A tryptophan in a short loop marked the binding site, among helices bearing leucines and glutamates. The target was a co-chaperone DjlA N-terminal domain-containing protein from Archangiaceae, and the binder was a nanobody, numbered here sequentially along its chain. All structures and changes in binding were computed, and none was checked by experiment.

Target: MSQTTADDRFNIEVLKLMIQLAWSDGRLDARESGLIQGVARSWNVPESEFAALKKLLAHGGTPPAPDLALLRDRPDEVFEAVRALIASDGELRAEEKELIEELRVILGQES

Starting nanobody: DVQLVESGGGLVQPGGSLRLSCAASESGFVSRGMAWYRQGPGEQRELVAVILSPNLADYADSVKGRFTISRDNAKNMVYLLMSNLRPEDTAVYYCNRLRGTPWGQGTQVTVSS

The predicted pose of the binder on its target:
Amino acid sequence: MSQTTADDRFNIEVLKLMIQLAWSDGRLDARESGLIQGVARSWNVPESEFAALKKLLAHGGTPPAPDLALLRDRPDEVFEAVRALIASDGELRAEEKELIEELRVILGQES
Amino acid sequence: DVQLVESGGGLVQPGGSLRLSCAASESGFVSRGMAWYRQGPGEQRELVAVILSPNLADYADSVKGRFTISRDNAKNMVYLLMSNLRPEDTAVYYCNRLRGTPWGQGTQVTVSS
Repeated sequence: MSQTTADDRFNIEVLKLMIQLAWSDGRLDARESGLIQGVARSWNVPESEFAALKKLLAHGGTPPAPDLALLRDRPDEVFEAVRALIASDGELRAEEKELIEELRVILGQES
Repeated sequence: DVQLVESGGGLVQPGGSLRLSCAASESGFVSRGMAWYRQGPGEQRELVAVILSPNLADYADSVKGRFTISRDNAKNMVYLLMSNLRPEDTAVYYCNRLRGTPWGQGTQVTVSS
């Protein structure tokens, strides 16, 4: 039986963050859901961990809080994942640029 | 333009608690990243707490563990629950979007024995 590694823990917390950011207005569109699921598969996130997140996404519950301390240890990887989520096909819109700057504040980066 | 109305401030003894509220004049304004700032006498406005979604929030080190930011999008409200208040928490408190536009009048919090 495989063990959850340090990278698995980080990747799960990034997925939680991506869900939190995409979960505006109490819902998640199909594009964002598909991207998040694709990322989880690409990272080989343990299916048991991801299944709980998928269930939450399907039933509209409150997304779980990510571990910000863990995310702050590897901020470039966090930003890469978030950029892929919000700008999969081109230039960032004004709202998306604003979200990136807000995320910089919460991850303890420059304002 | 959106007006922000802060309330809930007052005079409180050290160790006391207060709950600040922030109402935005337009529906949907609070659906974005919101923050509480404070400005003490002769000081610059500083970020106290930020919330991007119901379970995605962070705090200045000086208030971590004592303050809780929350939001109610249905009511278009943001809150700051302040516990175990100290004299150095004395300030005018403001809410805004994290990359905010107009500032409200704020609400005065005074912590004094």

In the starting model, the binder's CDR2 lay against target Leu17, Gln20, Leu21, Pro66 and Ile106, while CDR1 and CDR3 reached target glutamates. This design was the first lead, and each mutant was made from the current lead and compared with it.

## Mutant 1

Leu56 to Arg with Asp58 to Tyr brought a large predicted loss of binding. Leu56 had packed against target Leu17, Gln20, Leu21 and Pro66, and Asp58 had formed a salt bridge with target Arg72. No reliable complex emerged, perhaps because a charge entered a mostly nonpolar patch just as an ion pair was removed.

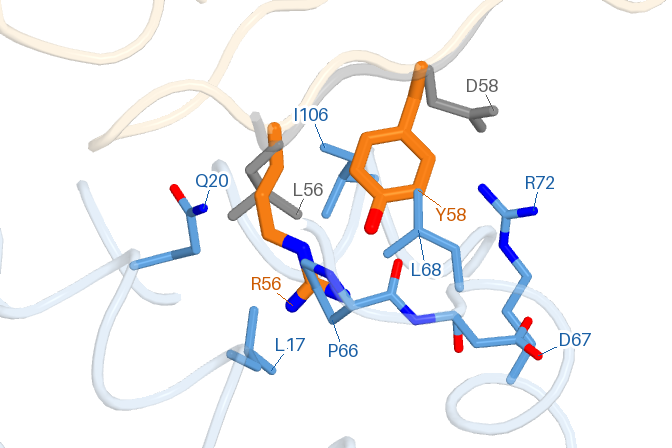
Leu56 to Arg and Asp58 to Tyr on the earlier pose near target Leu17 and Arg72, with old side chains gray, new ones orange and target residues blue. In every panel, a dashed line is a polar contact in that particular model; a bond that most other predictions lack is treated as absent in the text.

## Mutant 2

Introducing Ser31 to Arg and Leu56 to Glu produced a steep decline in predicted binding, with no dependable pose. Ser31, in CDR1, had made no steady contact, so suspicion fell on position 56, where a carboxylate would be costly to bury against the target's leucines.

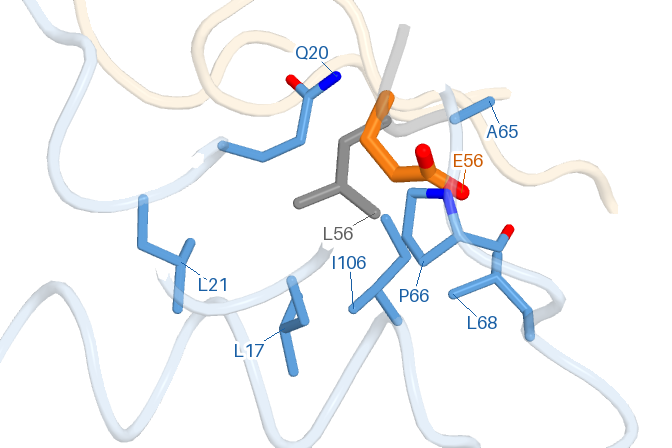
Leu56 to Glu on the earlier pose, near target Leu17, Leu21 and Pro66.

## Mutant 3

Carrying Leu52 to Ser, Asn55 to Ser and Leu98 to Met, the binder was predicted to interact far more weakly, and could not be placed confidently. Leu52 had rested on target Glu102 and Ile106, Leu98 on target Glu102 and Val105, and Asn55 had hydrogen-bonded to the backbone of target Pro63. The short serines probably fell short of those partners.

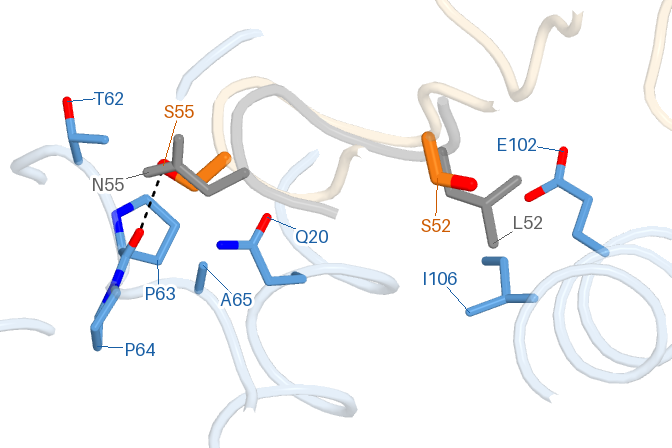
Asn55 to Ser and Leu52 to Ser, near target Pro63, Glu102 and Ile106.

## Mutant 4

The mutant with Val50 to Ile, Asp58 to Met and Arg99 to Trp was dropped, its predicted binding much worse and its pose uncertain. Val50 had touched target Ile106, and Arg99 had grazed target Glu101. Methionine could not replace the salt bridge to target Arg72, though the bulky tryptophan might also have been responsible.

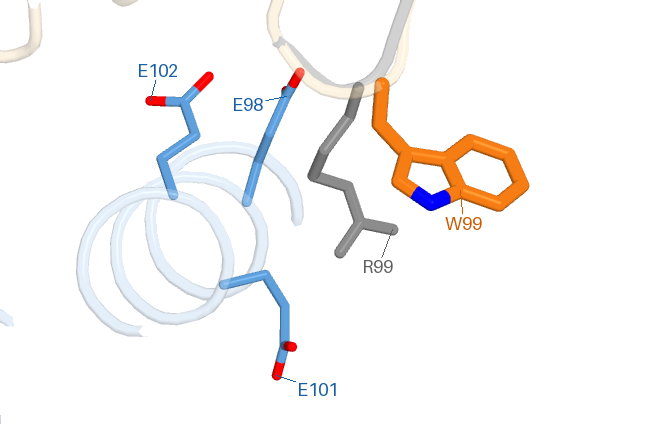
Arg99 to Trp on the earlier pose, near target Glu98, Glu101 and Glu102.

## Mutant 5

Pro54 to His with Leu56 to Thr meant a large computed loss and no trustworthy complex. Pro54 had only brushed target Gln20 and Thr62, but may have shaped CDR2. Threonine, shorter and more polar, was unlikely to cover the patch that leucine had occupied.

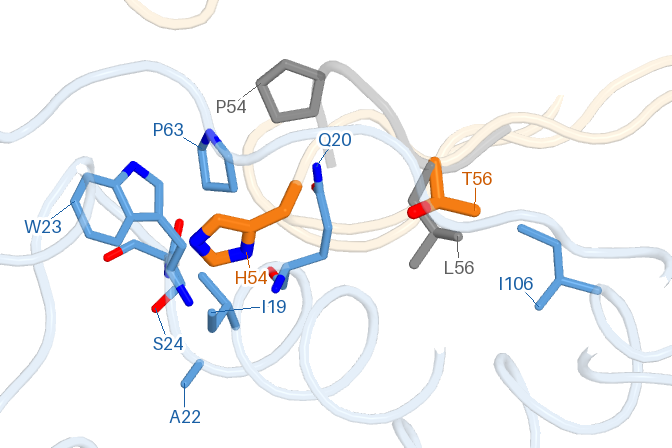
Leu56 to Thr and Pro54 to His on the earlier pose, near target Gln20 and Trp23.

## Mutant 6

With Ser53 to Lys and Leu56 to Pro, predicted binding fell sharply and the pose became unreliable. Ser53 had hydrogen-bonded to target Gln20. A long lysine may have crowded that spot, while proline would have restricted the backbone and given up leucine's reach.

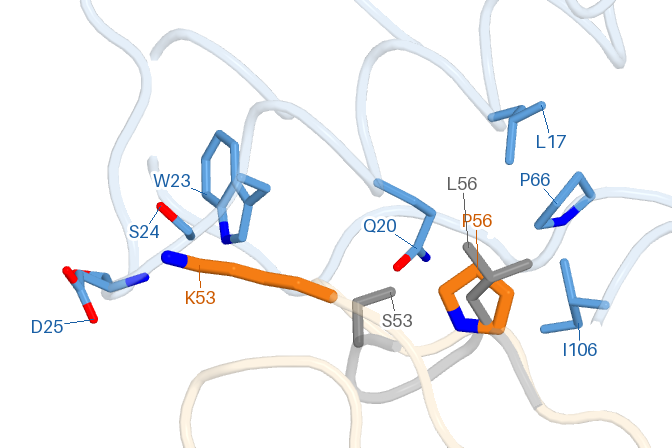
Leu56 to Pro and Ser53 to Lys on the earlier pose, near target Leu17 and Gln20.

## Mutant 7

Bearing Val50 to Ile and Ser53 to Gly, the binder formed a stronger predicted interaction. Isoleucine's extra carbon extended the packing from target Ile106 to Val105. Glycine gave up serine's hydrogen bond to target Gln20, but binder Pro54 now packed on that glutamine and binder Leu52 reached target Leu21. Either mutation could have helped CDR2 settle, and both were carried into the new lead.

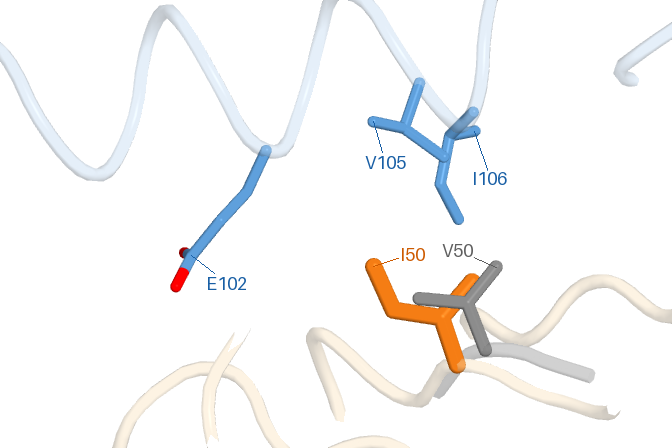
Val50 to Ile, near target Glu102, Val105 and Ile106.

## Mutant 8

The combination of Gly33 to His, Ile50 to Val and Leu98 to Ile was rejected, with far poorer predicted binding and no credible pose. Gly33 had lain just at target Glu102, possibly without room for a ring. The other two mutations altered both side chains that packed on target Val105.

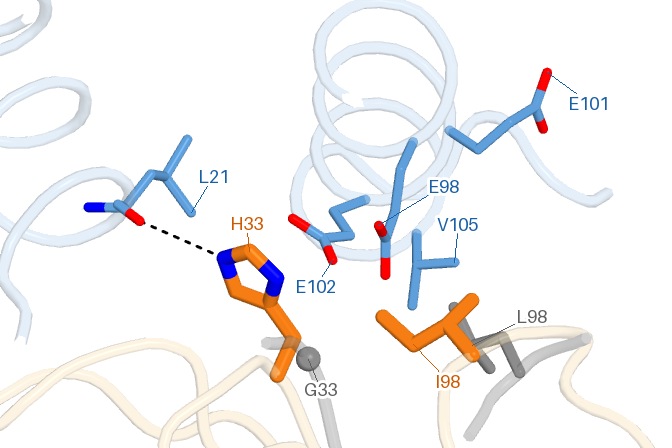
Leu98 to Ile and Gly33 to His, near target Glu102 and Val105.

## Mutant 9

Ile50 to Val with Leu56 to Tyr made little predicted difference, and the lead stood. Valine lost target Val105. In a shifted pose, tyrosine left target Leu17, Leu21 and Ile106 and lay against Gln20, Ala65, Pro66 and Leu68. Binder Arg32 gained a salt bridge with target Glu32, while binder Leu52 lost target Glu102 and Ile106, so gains and losses seemed to cancel.

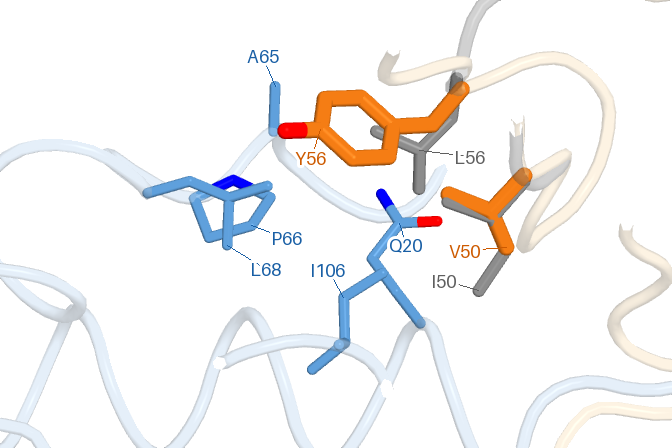
Leu56 to Tyr and Ile50 to Val near target Pro66, Leu68 and Ile106, with the old binder laid onto the new pose.

## Mutant 10

Introducing Leu52 to His, Pro54 to Asn and Leu56 to Ile greatly reduced predicted binding and left the placement in doubt. The two leucines had shared target Leu21 and Ile106, and the proline had packed on target Gln20, Trp23 and Pro63. Two more polar residues and a differently branched one probably spoiled this fit.

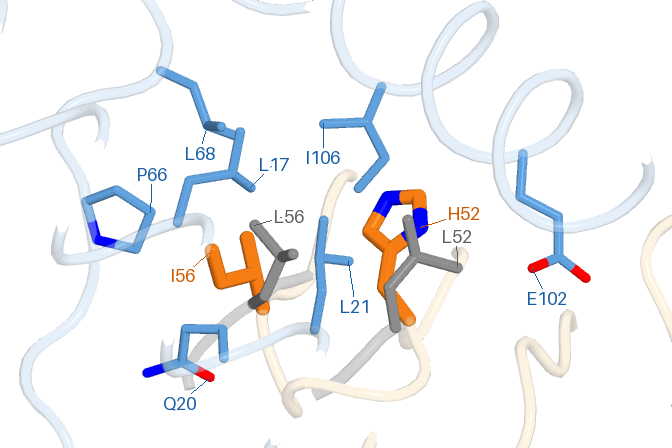
Leu56 to Ile and Leu52 to His on the earlier pose, near target Leu21 and Ile106.

## Mutant 11

Carrying Gly53 to Asp and Asp58 to Leu, the binder was expected to bind much more weakly, and no convincing complex was found. Aspartate put a charge where glycine had skimmed target Gln20. Leucine might have suited target Leu68 and Ile106, which Asp58 had touched, but could not pair with Arg72.

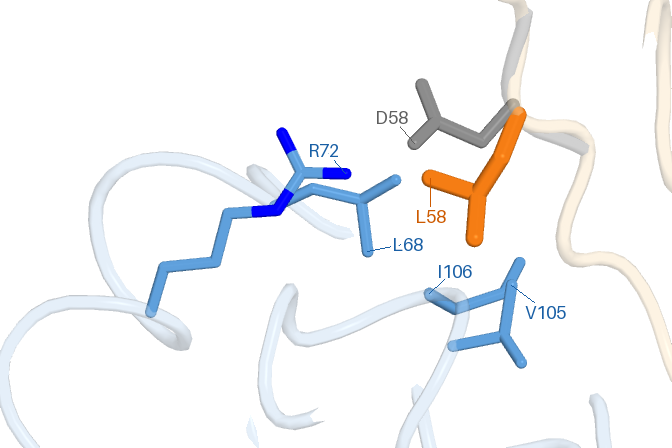
Asp58 to Leu on the earlier pose, near target Leu68, Arg72 and Ile106.

## Mutant 12

The mutant with Arg32 to Tyr and Ile50 to Ala showed no real predicted gain or loss, and was not kept. The salt bridge to target Glu98 vanished, as did most packing at position 50. In apparent compensation, the backbone of binder Gly33 hydrogen-bonded to target Glu102, and binder Leu52 reached target Leu99 and Leu103.

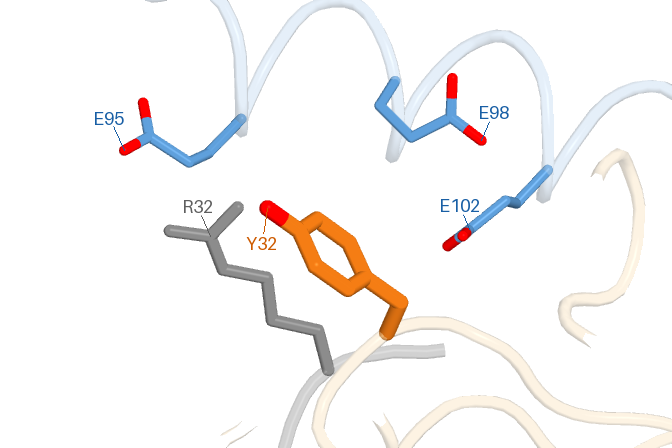
Arg32 to Tyr, near target Glu95, Glu98 and Glu102.

## Mutant 13

Leu52 to Phe with Arg97 to Ser gave a predicted loss. Phenylalanine kept target Ile106 but traded Leu21 and Glu102 for Leu17, Gln20 and Leu68, while serine lost arginine's faint contact with target Glu98. The pose moved, perhaps to accommodate the ring, and binder Arg32 lost its salt bridge.

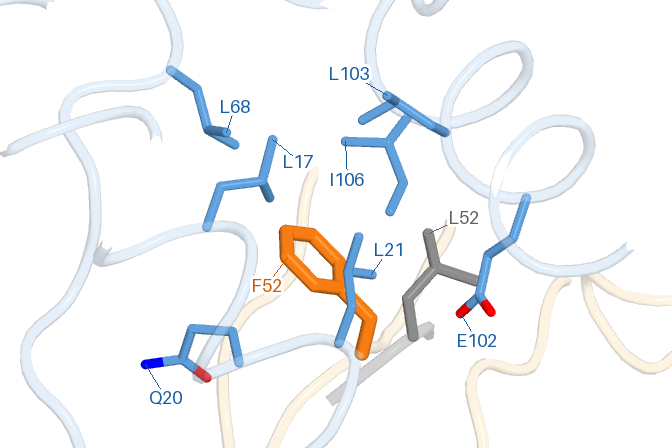
Leu52 to Phe, near target Leu17, Leu21, Leu68 and Ile106.

## Mutant 14

With Pro54 to Leu, Asn55 to His and Ala57 to Ile came a severe decline in computed binding, without a reliable pose. Asn55 had hydrogen-bonded to target Gln20 and Pro63, and Ala57 had grazed target Leu68 and Ile106. Three larger side chains may have overfilled this stretch of CDR2.

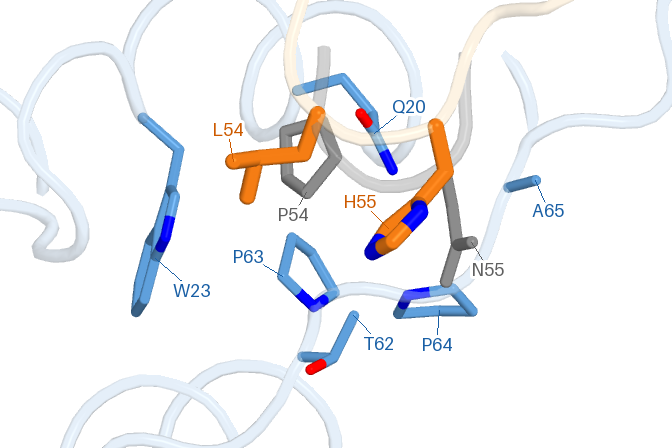
Asn55 to His and Pro54 to Leu, near target Gln20, Trp23 and Pro63.

## Mutant 15

Bearing Ile50 to Leu and Asn55 to Tyr, the binder made a far weaker predicted interaction. The pose shifted, and leucine lost target Val105 and scarcely met Ile106. Tyrosine touched only target Thr62, which was probably poor compensation for both of asparagine's hydrogen bonds.

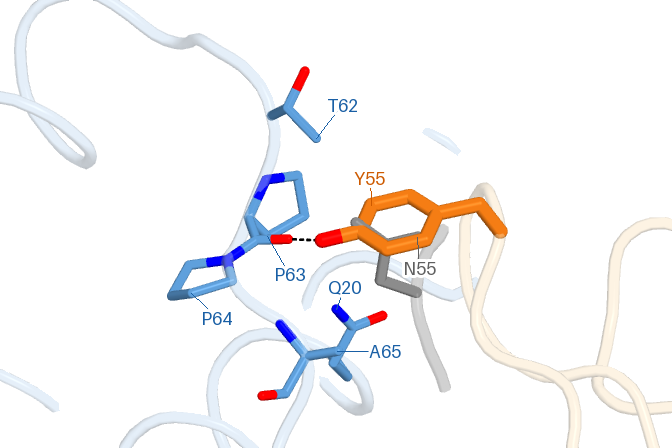
Asn55 to Tyr, near target Gln20, Thr62 and Pro63.

## Mutant 16

The mutant with Pro54 to Gln, Leu56 to Tyr and Arg99 to His was predicted to bind better and became the current lead. The pose shifted, with tyrosine again on target Gln20, Ala65, Pro66 and Leu68, and glutamine leaving proline's contacts for target Thr62. In CDR3, histidine exchanged a salt bridge with target Glu101 for a hydrogen bond to Glu98 and packing on both.

Binder Arg32 left target Glu98, paired with Glu32 and hydrogen-bonded to the backbone of Leu21. Tyrosine had brought no net gain in mutant 9, so the benefit seemed to depend on the accompanying residues.

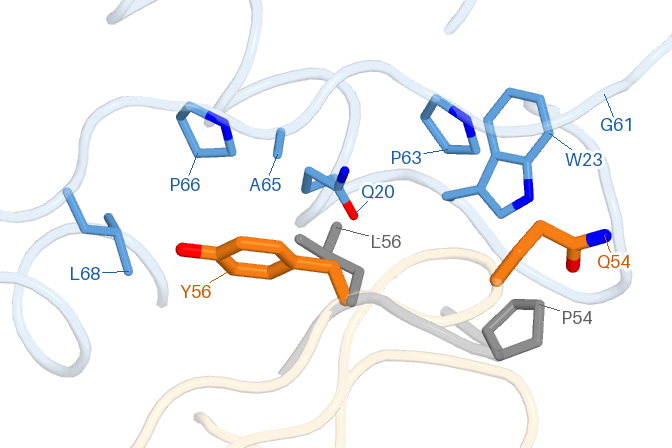
Leu56 to Tyr and Pro54 to Gln near target Gln20, Pro66 and Leu68, with the old binder laid onto the new pose.

## Mutant 17

Arg32 to Asn, Gly53 to Ser and Tyr56 to Arg together caused a large predicted loss, with no secure pose. Asparagine could not reproduce arginine's salt bridges to target Glu32 and Glu102, and position 56 again received a charge. Serine might also have disturbed the hydrogen bond from glycine's backbone to target Gln20.

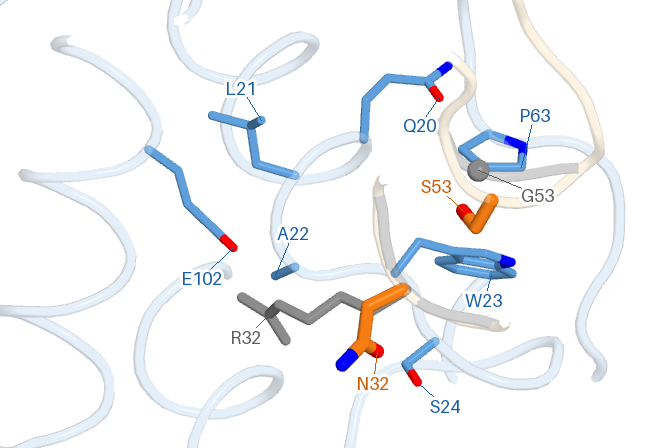
Arg32 to Asn and Gly53 to Ser on the earlier pose, near target Gln20, Leu21 and Glu102.

## Mutant 18

Introducing Gly33 to Phe and Leu52 to Ser lowered predicted binding drastically and left the complex undefined. Gly33 had just touched target Trp23, where a ring could plausibly clash. Serine was probably too small to preserve leucine's packing on target Gln20 and Leu21.

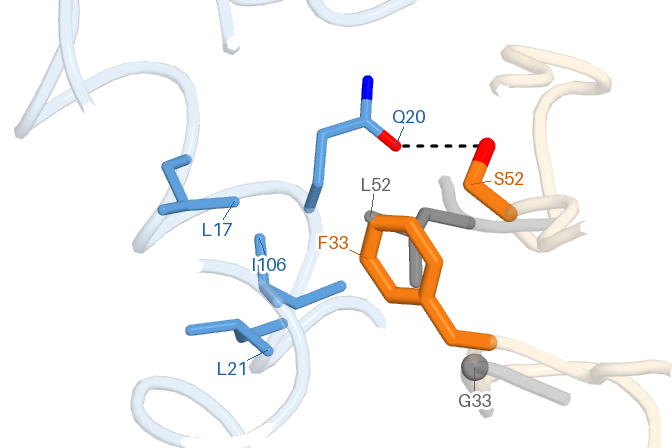
Leu52 to Ser and Gly33 to Phe, near target Gln20 and Leu21.

## Mutant 19

Carrying Gln54 to Ser and Tyr56 to Thr, the binder was predicted to bind far less well. Both new residues hydrogen-bonded to target Gln20, and serine traded target Thr62 for Trp23 and Pro63. However, tyrosine's packing on target Ala65, Pro66 and Leu68 disappeared, along with the backbone hydrogen bond of binder Gly53. The new polar contacts apparently could not replace them.

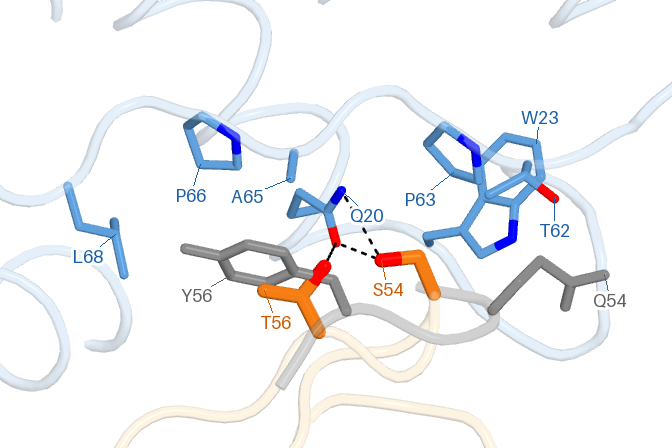
Gln54 to Ser and Tyr56 to Thr, near target Gln20, Trp23 and Pro66.

## The resulting design

Mutant 16 was the best overall, combining Val50 to Ile, Ser53 to Gly, Pro54 to Gln, Leu56 to Tyr and Arg99 to His. Its predicted binding far exceeded that of the start, although the interface was modelled with only moderate confidence.

Final nanobody: DVQLVESGGGLVQPGGSLRLSCAASESGFVSRGMAWYRQGPGEQRELVAIILGQNYADYADSVKGRFTISRDNAKNMVYLLMSNLRPEDTAVYYCNRLHGTPWGQGTQVTVSS

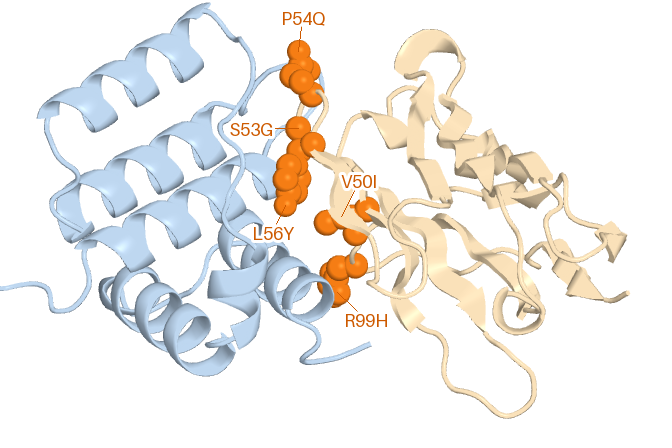
The final complex, with the target pale blue, the binder pale orange and side chains that differ from the start as orange spheres.

Because mutations always came in groups, preferences at single positions remained inferences. The predictions favored a large, uncharged side chain at binder position 56, leucine or tyrosine, over target Gln20 and Pro66. They also favored Leu52 against target Leu21, Gly53 close to target Gln20, Asp58 paired with target Arg72, and Leu98 on target Val105. Arg32 and His99 suited the target's glutamates in the final pose, and isoleucine at position 50 met target Ile106, although positions 32 and 50 both tolerated some change.

The changes to avoid, by the same predictions, were charged or short side chains at binder position 56, polar ones at 52, rings in place of Gly33, and replacement of Asn55 or Asp58.